Interviewer: The surface this binder covers on dihydrofolate reductase, from a Nitrosopumilaceae archaeon, is made of strands, neighbouring helices and several loops. The binder is a three-helix miniprotein of 69 residues.

Target: MTKVTAYIASSLDGFIAKEDRSVDWLPENAESGYNDFYKSIDTVIIGKVTYEQILTFGKYPYNDKKSLVFTRTNQNTDENIEFLLDVEKFIESGFPGAGENIWLVGGAQIISAFLKNQAIDEIIISFIPVLLGKGIPLFENIENEIKLELIKTKKYDQLIETHYKVLK

Starting binder: GESFLFFLFLQELPIAAEFLAETGRDSEELRELFRRYYDDAEDADDDRAAELFREFKREYQRIFRELQQ

The two are predicted to dock like this:
């Protein structure tokens, strides 16, 4: 049975970046639940923009996982990377090529598309103790309210990690 | 990719890069900073990772401000 999880860091007031893209707000404490989360997944889903920008600035970091990249054009398939064109068809077809534990990396557009299609099972937010007031929103284009069930929380110094089940 | 600070770096990287592309800007200095941080931080322990991330943030802020002028 496939489980799709969004794992994201956000300001308390729901932003993943400042409008001016400065990074001074990001914490410098390495303690978190991320390491255990990453070990628990077998598949990464990532949007085209995020994928291309990572490769522009460095090497691909998720080589030990199966990767599904959503893009407008077909590209050569690597051993661990498959390129997909249609989010809705992928979901309707039962997540072909994916393992059982999927991390939906982002960006925001791919997360919004999966939410719209009721394809996210769990949301894990690491809340950074800052109010940004404005910026790039954590979730955008939500047409109807989506109810969540709190599964657990974990405190890592000044960071709180919240785990929610998405109710469908 | 197992460090939380490295995860934060990867979450912010494409957002910054997209913003620079939208404004018609490009920077080899920023690319070298990202590559250098990636190489140094990949296998760093927690204390070293925190030091590297602080340095990365300081250099990022300097370069990014210069690009916006």
């Amino acid at each position: 049975m496939t489980k799709v999880t969004a794992y994201i860091a956000s300001s308390l007031d729901g932003f993943i970046a400042k409008e001016d893209r400065s990074v001074d707000w990001l914490p410098e404490n390495a303690e978190s639940g991320y390491n255990d989360f990453y070990k628990s997944i077998d598949t990464v889903i990532i949007g085209k923009v995020t994928y291309e920008q990572i490769l522009t600035f460095g090497k691909y970091p998720y080589n030990d996982k199966k990767s599904l990249v959503f893009t407008r054009t077909n590209q050569n398939t690597d051993e661990n990377i498959e390129f997909l064109l249609d989010v809705e068809k992928f979901i309707e077809s039962g997540f072909p090529g994916a393992g059982e534990n999927i991390w939906l990396v982002g960006g925001a557009q791919i997360i919004s598309a999966f939410l719209k299609n009721q394809a996210i099972d769990e949301i894990i937010i690491s809340f950074i103790p800052v109010l940004l007031g404005k910026g790039i929103p954590l979730f955008e284009n939500i047409e109807n309210e989506i109810k969540l069930e709190l599964i657990k929380t974990k405190k890592y110094d000044q960071l709180i990690e919240t785990h929610y089940k998405v109710l469908k | 990719g197992e460090s939380f600070l490295f995860f934060l770096f990867l979450q912010e990287l494409p957002i910054a890069a997209e913003f620079l592309a939208e404004t018609g800007r490009d920077s080899e200095e920023l690319r070298e900073l990202f590559r250098r941080y990636y190489d140094d931080a990949e296998d760093a322990d927690d204390d070293r990772a925190a030091e590297l991330f602080r340095e990365f943030k300081r250099e990022y802020q300097r370069i990014f401000r210069e690009l916006q002028q």

How does it sit?

Designer: Helix 1 lies across the strands, with helices 2 and 3 against loops on either side. Nothing here is measured: structures and binding effects are all model predictions. Every change is to the binder.

Interviewer: What does F19L+R31A+E42W+F53I do?

Designer: This variant is expected to be a much weaker binder than the start. L19 and A31 keep their partners, the target's R21 and F57, and W42 reaches its K59 and P61. But I53 loses the old ring's contact with target L26. Smaller side chains may cover the surface less well, though no single change can be blamed.

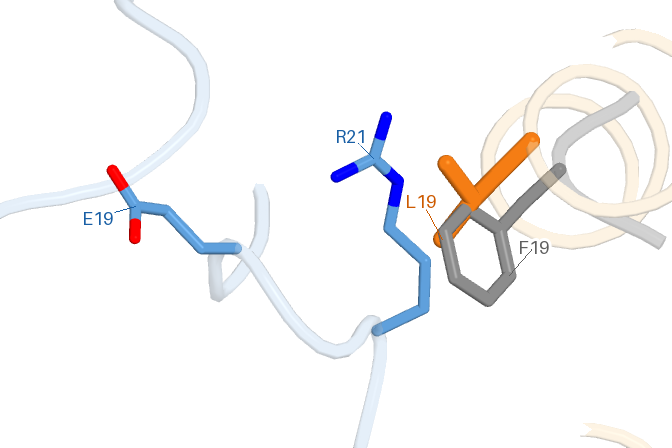
Binder F19L beside target E19 and R21, with the old side chain gray, the new one orange and target residues blue. In every panel, a dashed line is a polar contact in that particular model; the text follows the consensus of the predictions, so the two can differ.

Interviewer: And F7W+R31L?

Designer: A much weaker binder is expected. W7 occupies the same pocket as F7, formed by target Y7, I8, A9, Y34 and W103, and L31 still meets target F57. Binder L5 and L10 lose contacts. The larger ring may nudge helix 1 out of place, but the contacts leave the cause unclear.

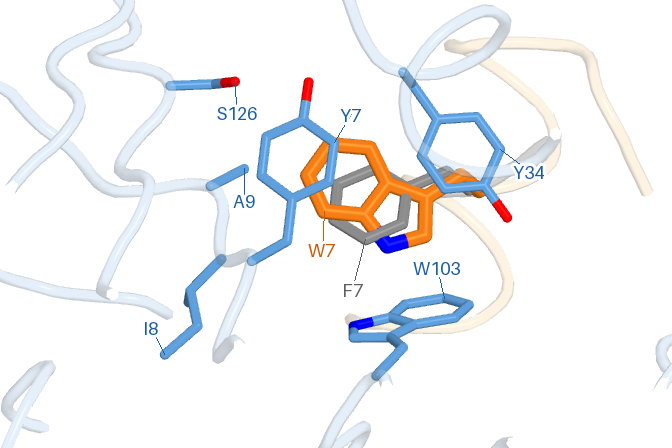
F7W among target Y7, I8, A9, Y34 and W103.

Interviewer: How does E12R+F19V+F53Y+R54T fare?

Designer: It is expected to be a much weaker binder, and no reliable bound structure emerges. Originally, binder E12 and F53 touch target L26, F19 meets target R21, and R54 meets target E28. Reversing one charge and removing another could disturb that side, but this is conjecture.

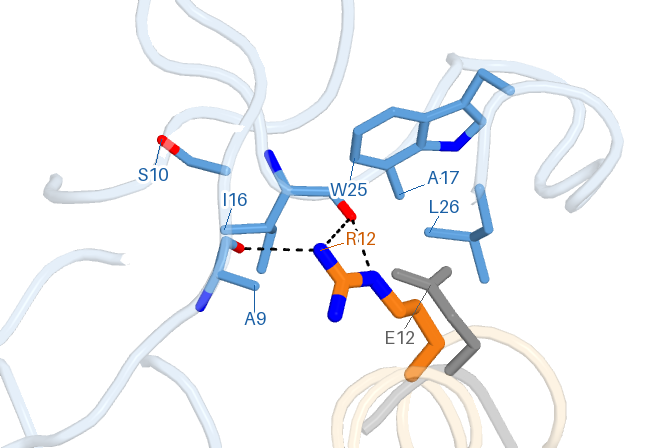
E12R near target I16, A17, W25 and L26.

Interviewer: What about A50V+Q61K?

Designer: Predicted binding is about the same, so the start remains the running best. V50 only grazes target E28 and A30. K61 gives up the glutamine's contact with target S22 and its hydrogen bond to the V23 backbone, which suggests these are dispensable here.

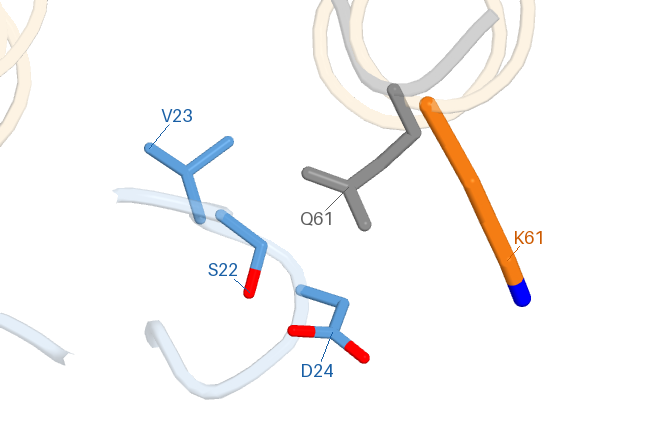
Q61K beside target S22, V23 and D24.

Interviewer: What comes of S3V+F7W?

Designer: The expectation is a much weaker binder. V3 gains contact with target Y34 and N35, but W7 trades target W103 for S126, while binder F4 loses Y34 and S126. Both variants with W7 suffer, so crowding in the pocket is plausible, although neither isolates it.

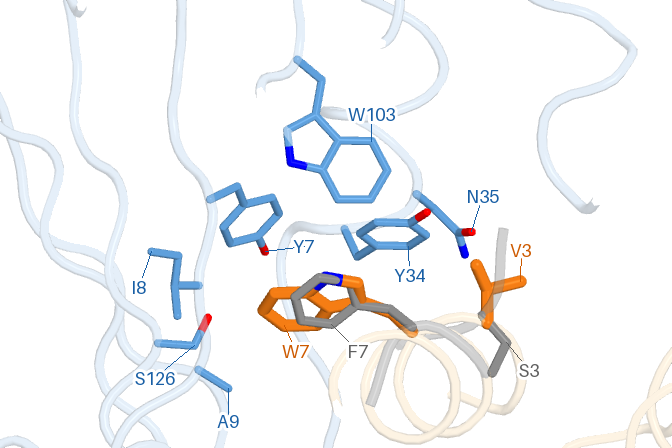
F7W and S3V with target Y7, Y34, N35, W103 and S126.

Interviewer: And L13M+R35Y+F53Y+R54K?

Designer: That is expected to be a much weaker binder. M13 keeps target F57 but loses Q53, and Y35 reaches target G58. Y53 leaves target L26 and hydrogen-bonds to the P27 backbone. K54 stays by target E28, but binder K57 loses its salt bridge there. The new contacts may not repay the lost nonpolar contact and charge pairing.

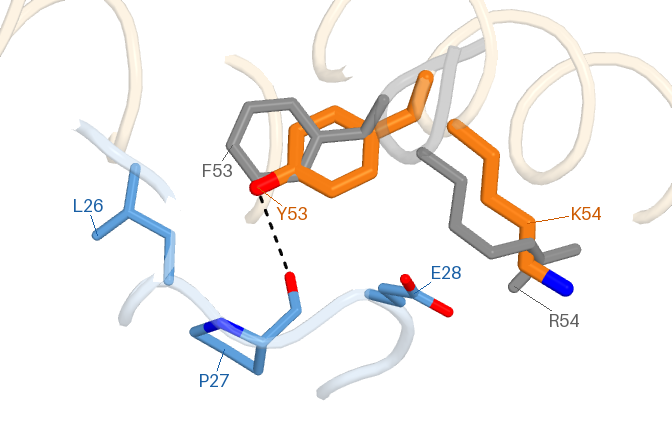
F53Y and R54K beside target L26, P27 and E28.

Interviewer: What happens with L5A+E42P?

Designer: Little change in binding is expected, and neither is carried forward. Binder L5 lies along target E28, N29 and A30, whereas alanine just brushes E28. P42 loses a marginal contact with target K59. Binder L8, A50 and F53 gain contacts along target residues 26 to 29, perhaps compensating.

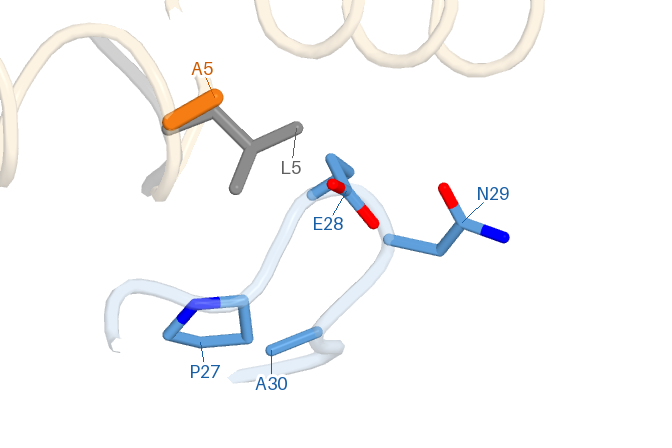
L5A beside target P27, E28, N29 and A30.

Interviewer: How about F7I+L13G+K57L+Q68F?

Designer: A much weaker binder is expected, with no dependable placement on the target. The changes remove the pocket's aromatic ring, the leucine against target Q53 and F57, and the lysine paired with target E28. Glycine also tends to destabilize helices. Any of these could contribute; position 68 has little contact to lose.

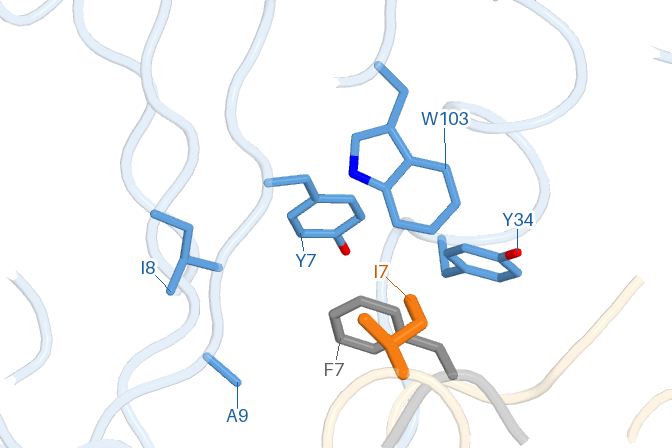
F7I with target Y7, I8, A9, Y34 and W103.

Interviewer: And G1P+F19Q+R31E+F64Y?

Designer: This one is expected to be a weaker binder. P1 newly reaches target Y34, Y38, P61 and Y62, Q19 hydrogen-bonds to target R21, and Y64 to the target's D20 backbone. However, E31 leaves target F57 and Y64 leaves R21. Exposed hydrogen bonds compete with water, so they may not make up for those losses.

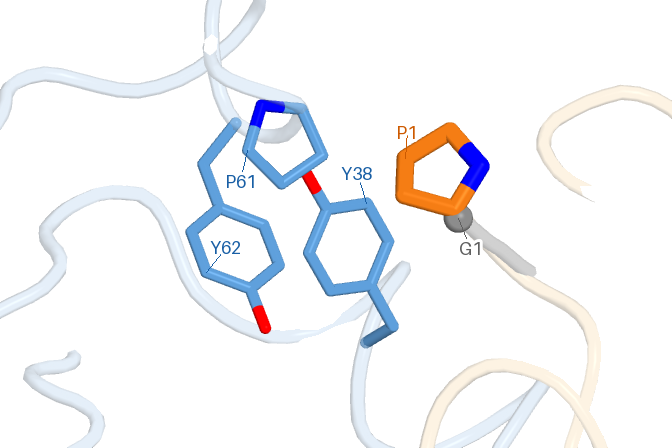
G1P near target Y38, P61 and Y62.

Interviewer: What does P14S+Q61D do?

Designer: It is expected to be a stronger binder and becomes the running best. Where proline rests against target T50 and Q53, S14 hydrogen-bonds to T50; removing a mid-helix proline may also relieve strain. D61 keeps the bond to the target's V23 backbone and adds one to S22, despite the like charge of target D24 nearby. The two changes cannot be credited separately.

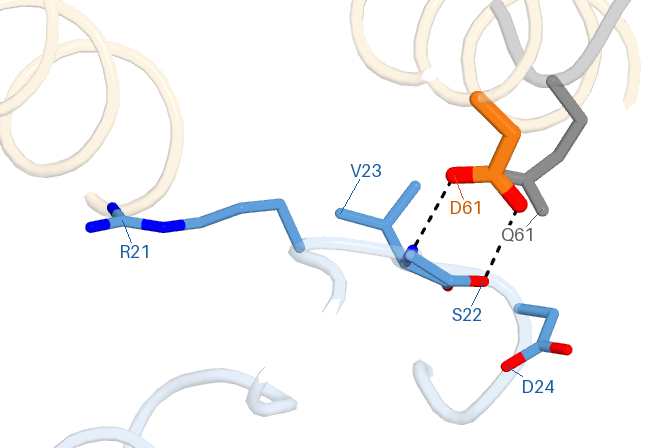
Q61D beside target R21, S22, V23 and D24.

Interviewer: From there, what about Q11D+I15F+Y38D+E42K?

Designer: It is expected to be a much weaker binder than the running best, and the binder shifts position. D11 loses the hydrogen bond to the target's A9 backbone, perhaps being too short. F15 leaves target I16 and A17 for R21. D38 abandons target K59 and P61, and K42 replaces a salt bridge to K59 with a like charge. Several footholds go together.

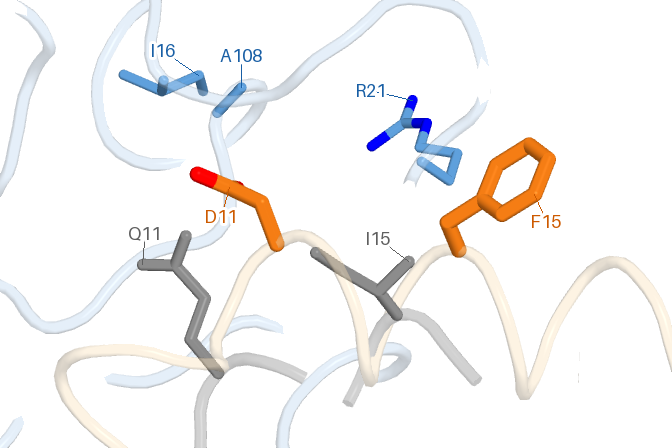
Q11D and I15F near target I16, R21 and A108, with the old binder laid onto the new pose.

Interviewer: And G1S+F4Y+L10M+Q68M?

Designer: A stronger binder is expected, and all four join the running best. Y4 keeps the ring against target A30, S32, S126 and L159, losing A9 and E31 but adding a hydrogen bond to S126. M10 moves from target Y62 to the nonpolar I54. S1 and M68 make no lasting contact, so positions 4 and 10 are the likelier contributors.

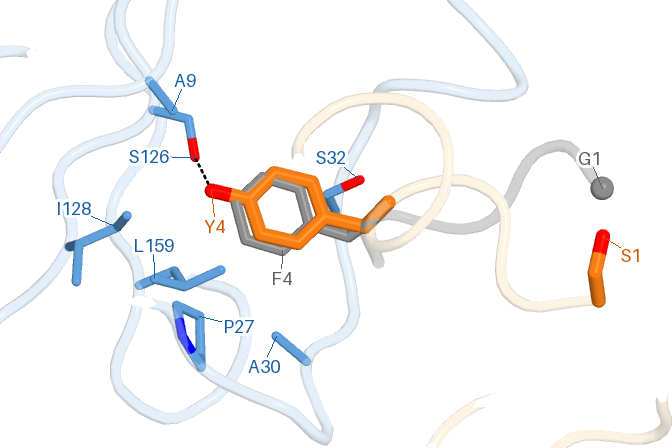
F4Y and G1S, with target A30, S32, S126 and L159.

Interviewer: What follows from Y37F+D43E?

Designer: Binding is expected to stay about the same, and neither is kept. Both are conservative changes, in helix 2 and the following loop, with no steady target contact before or after.

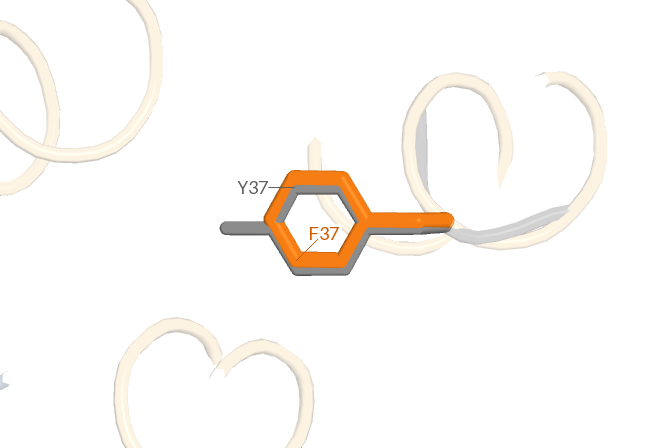
Y37F, with no target residue close enough to draw.

Interviewer: And L13M+R31N?

Designer: Predicted binding is roughly level, so the running best stands. M13 loses target T50 but holds Q53 and F57, and N31 hydrogen-bonds to target Q53, which the arginine also contacts. Methionine seems able to supply much the same nonpolar bulk as leucine here.

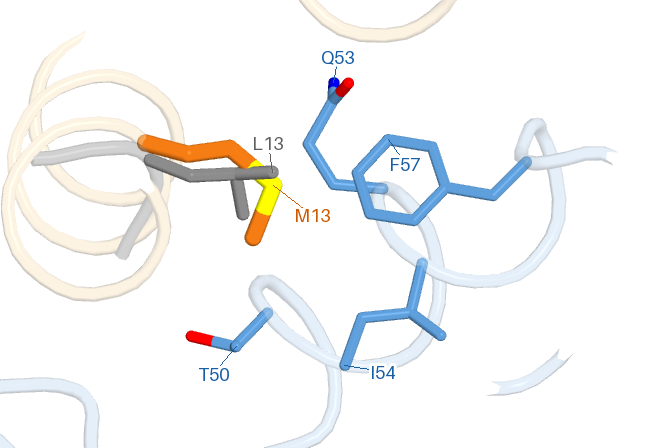
L13M among target T50, Q53, I54 and F57.

Interviewer: How does F7I+F53N fare?

Designer: The variant is expected to be a much weaker binder. I7 retains target Y7 and Y34 but no longer reaches I8, A9 or W103, suggesting an underfilled pocket. N53 hydrogen-bonds to the target's E28 backbone but gives up L26. Either lost ring could be responsible.

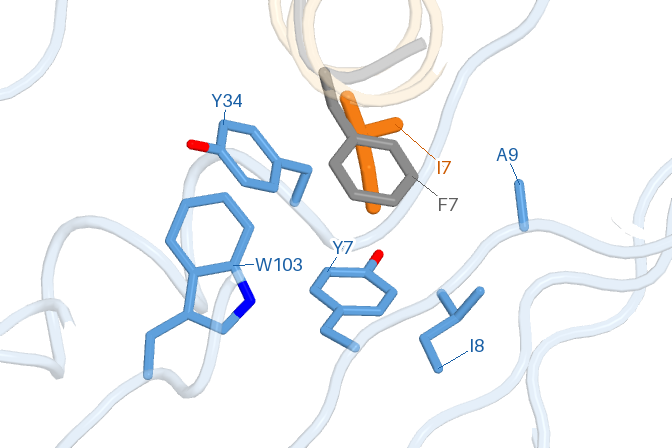
F7I with target Y7, I8, A9, Y34 and W103.

Interviewer: What about L13K+S14A+R31K+F34L?

Designer: Here the expectation is a much weaker binder. K13 brings a charge beside the nonpolar target residues I54 and F57. Lacking a hydroxyl, A14 loses the hydrogen bonds to target T50 and the G107 backbone. K31 and L34 both leave target Q53. Poorly matched polarity is a plausible cause, though the effects are entangled.

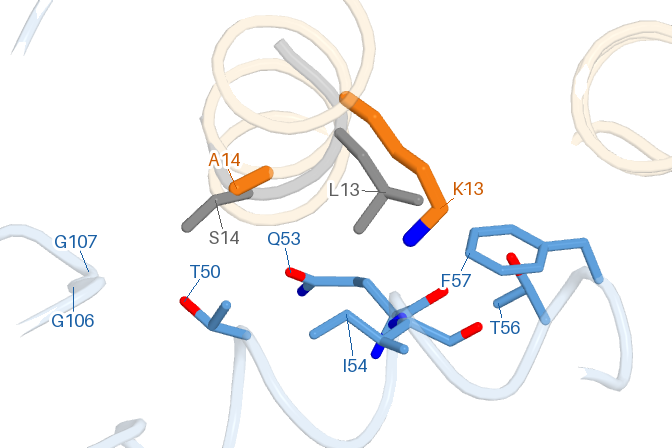
L13K and S14A near target T50, Q53, I54, F57 and G107.

Interviewer: Which design is best overall?

Designer: The one carrying G1S+F4Y+L10M+P14S+Q61D+Q68M. It is expected to be a much stronger binder than the start, and its interface is predicted with confidence.

Its sequence: SESYLFFLFMQELSIAAEFLAETGRDSEELRELFRRYYDDAEDADDDRAAELFREFKREYDRIFRELMQ

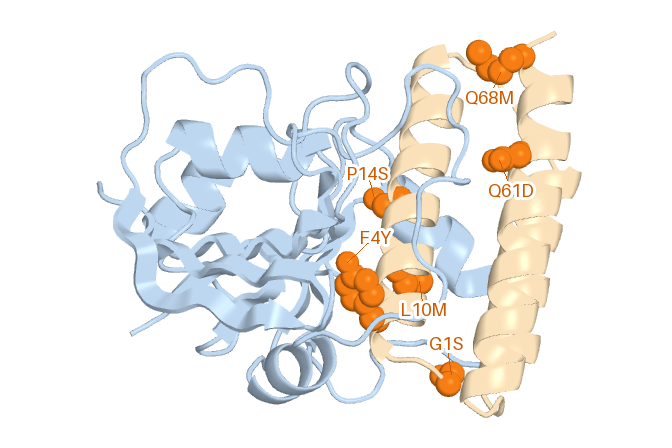
The final complex, target pale blue and binder pale orange, with side chains that differ from the start as orange spheres.

Interviewer: What does this target want from a binder?

Designer: With the caution that changes always come in groups, the predictions favor a helix 1 that pairs nonpolar bulk with well-placed hydrogen bonds. That means binder F7 in the pocket by target Y7 and W103, Y4 at target S126, M10 against target I54, and leucine or methionine at 13 by target F57. Binder Q11 bonds to the target's A9 backbone, and the small, polar S14 to its T50 and G107.

On the flanks, they favor binder Y38 and E42 at target K59, F53 against target L26, the positive R54 and K57 at target E28, and D61 at target S22. Binder positions 5, 37 and 43 appear more forgiving.

They disfavor tryptophan or isoleucine at binder position 7, glycine or lysine at 13, breaking the charge pairs, and giving up the phenylalanines at 19 and 53, even in exchange for a new hydrogen bond.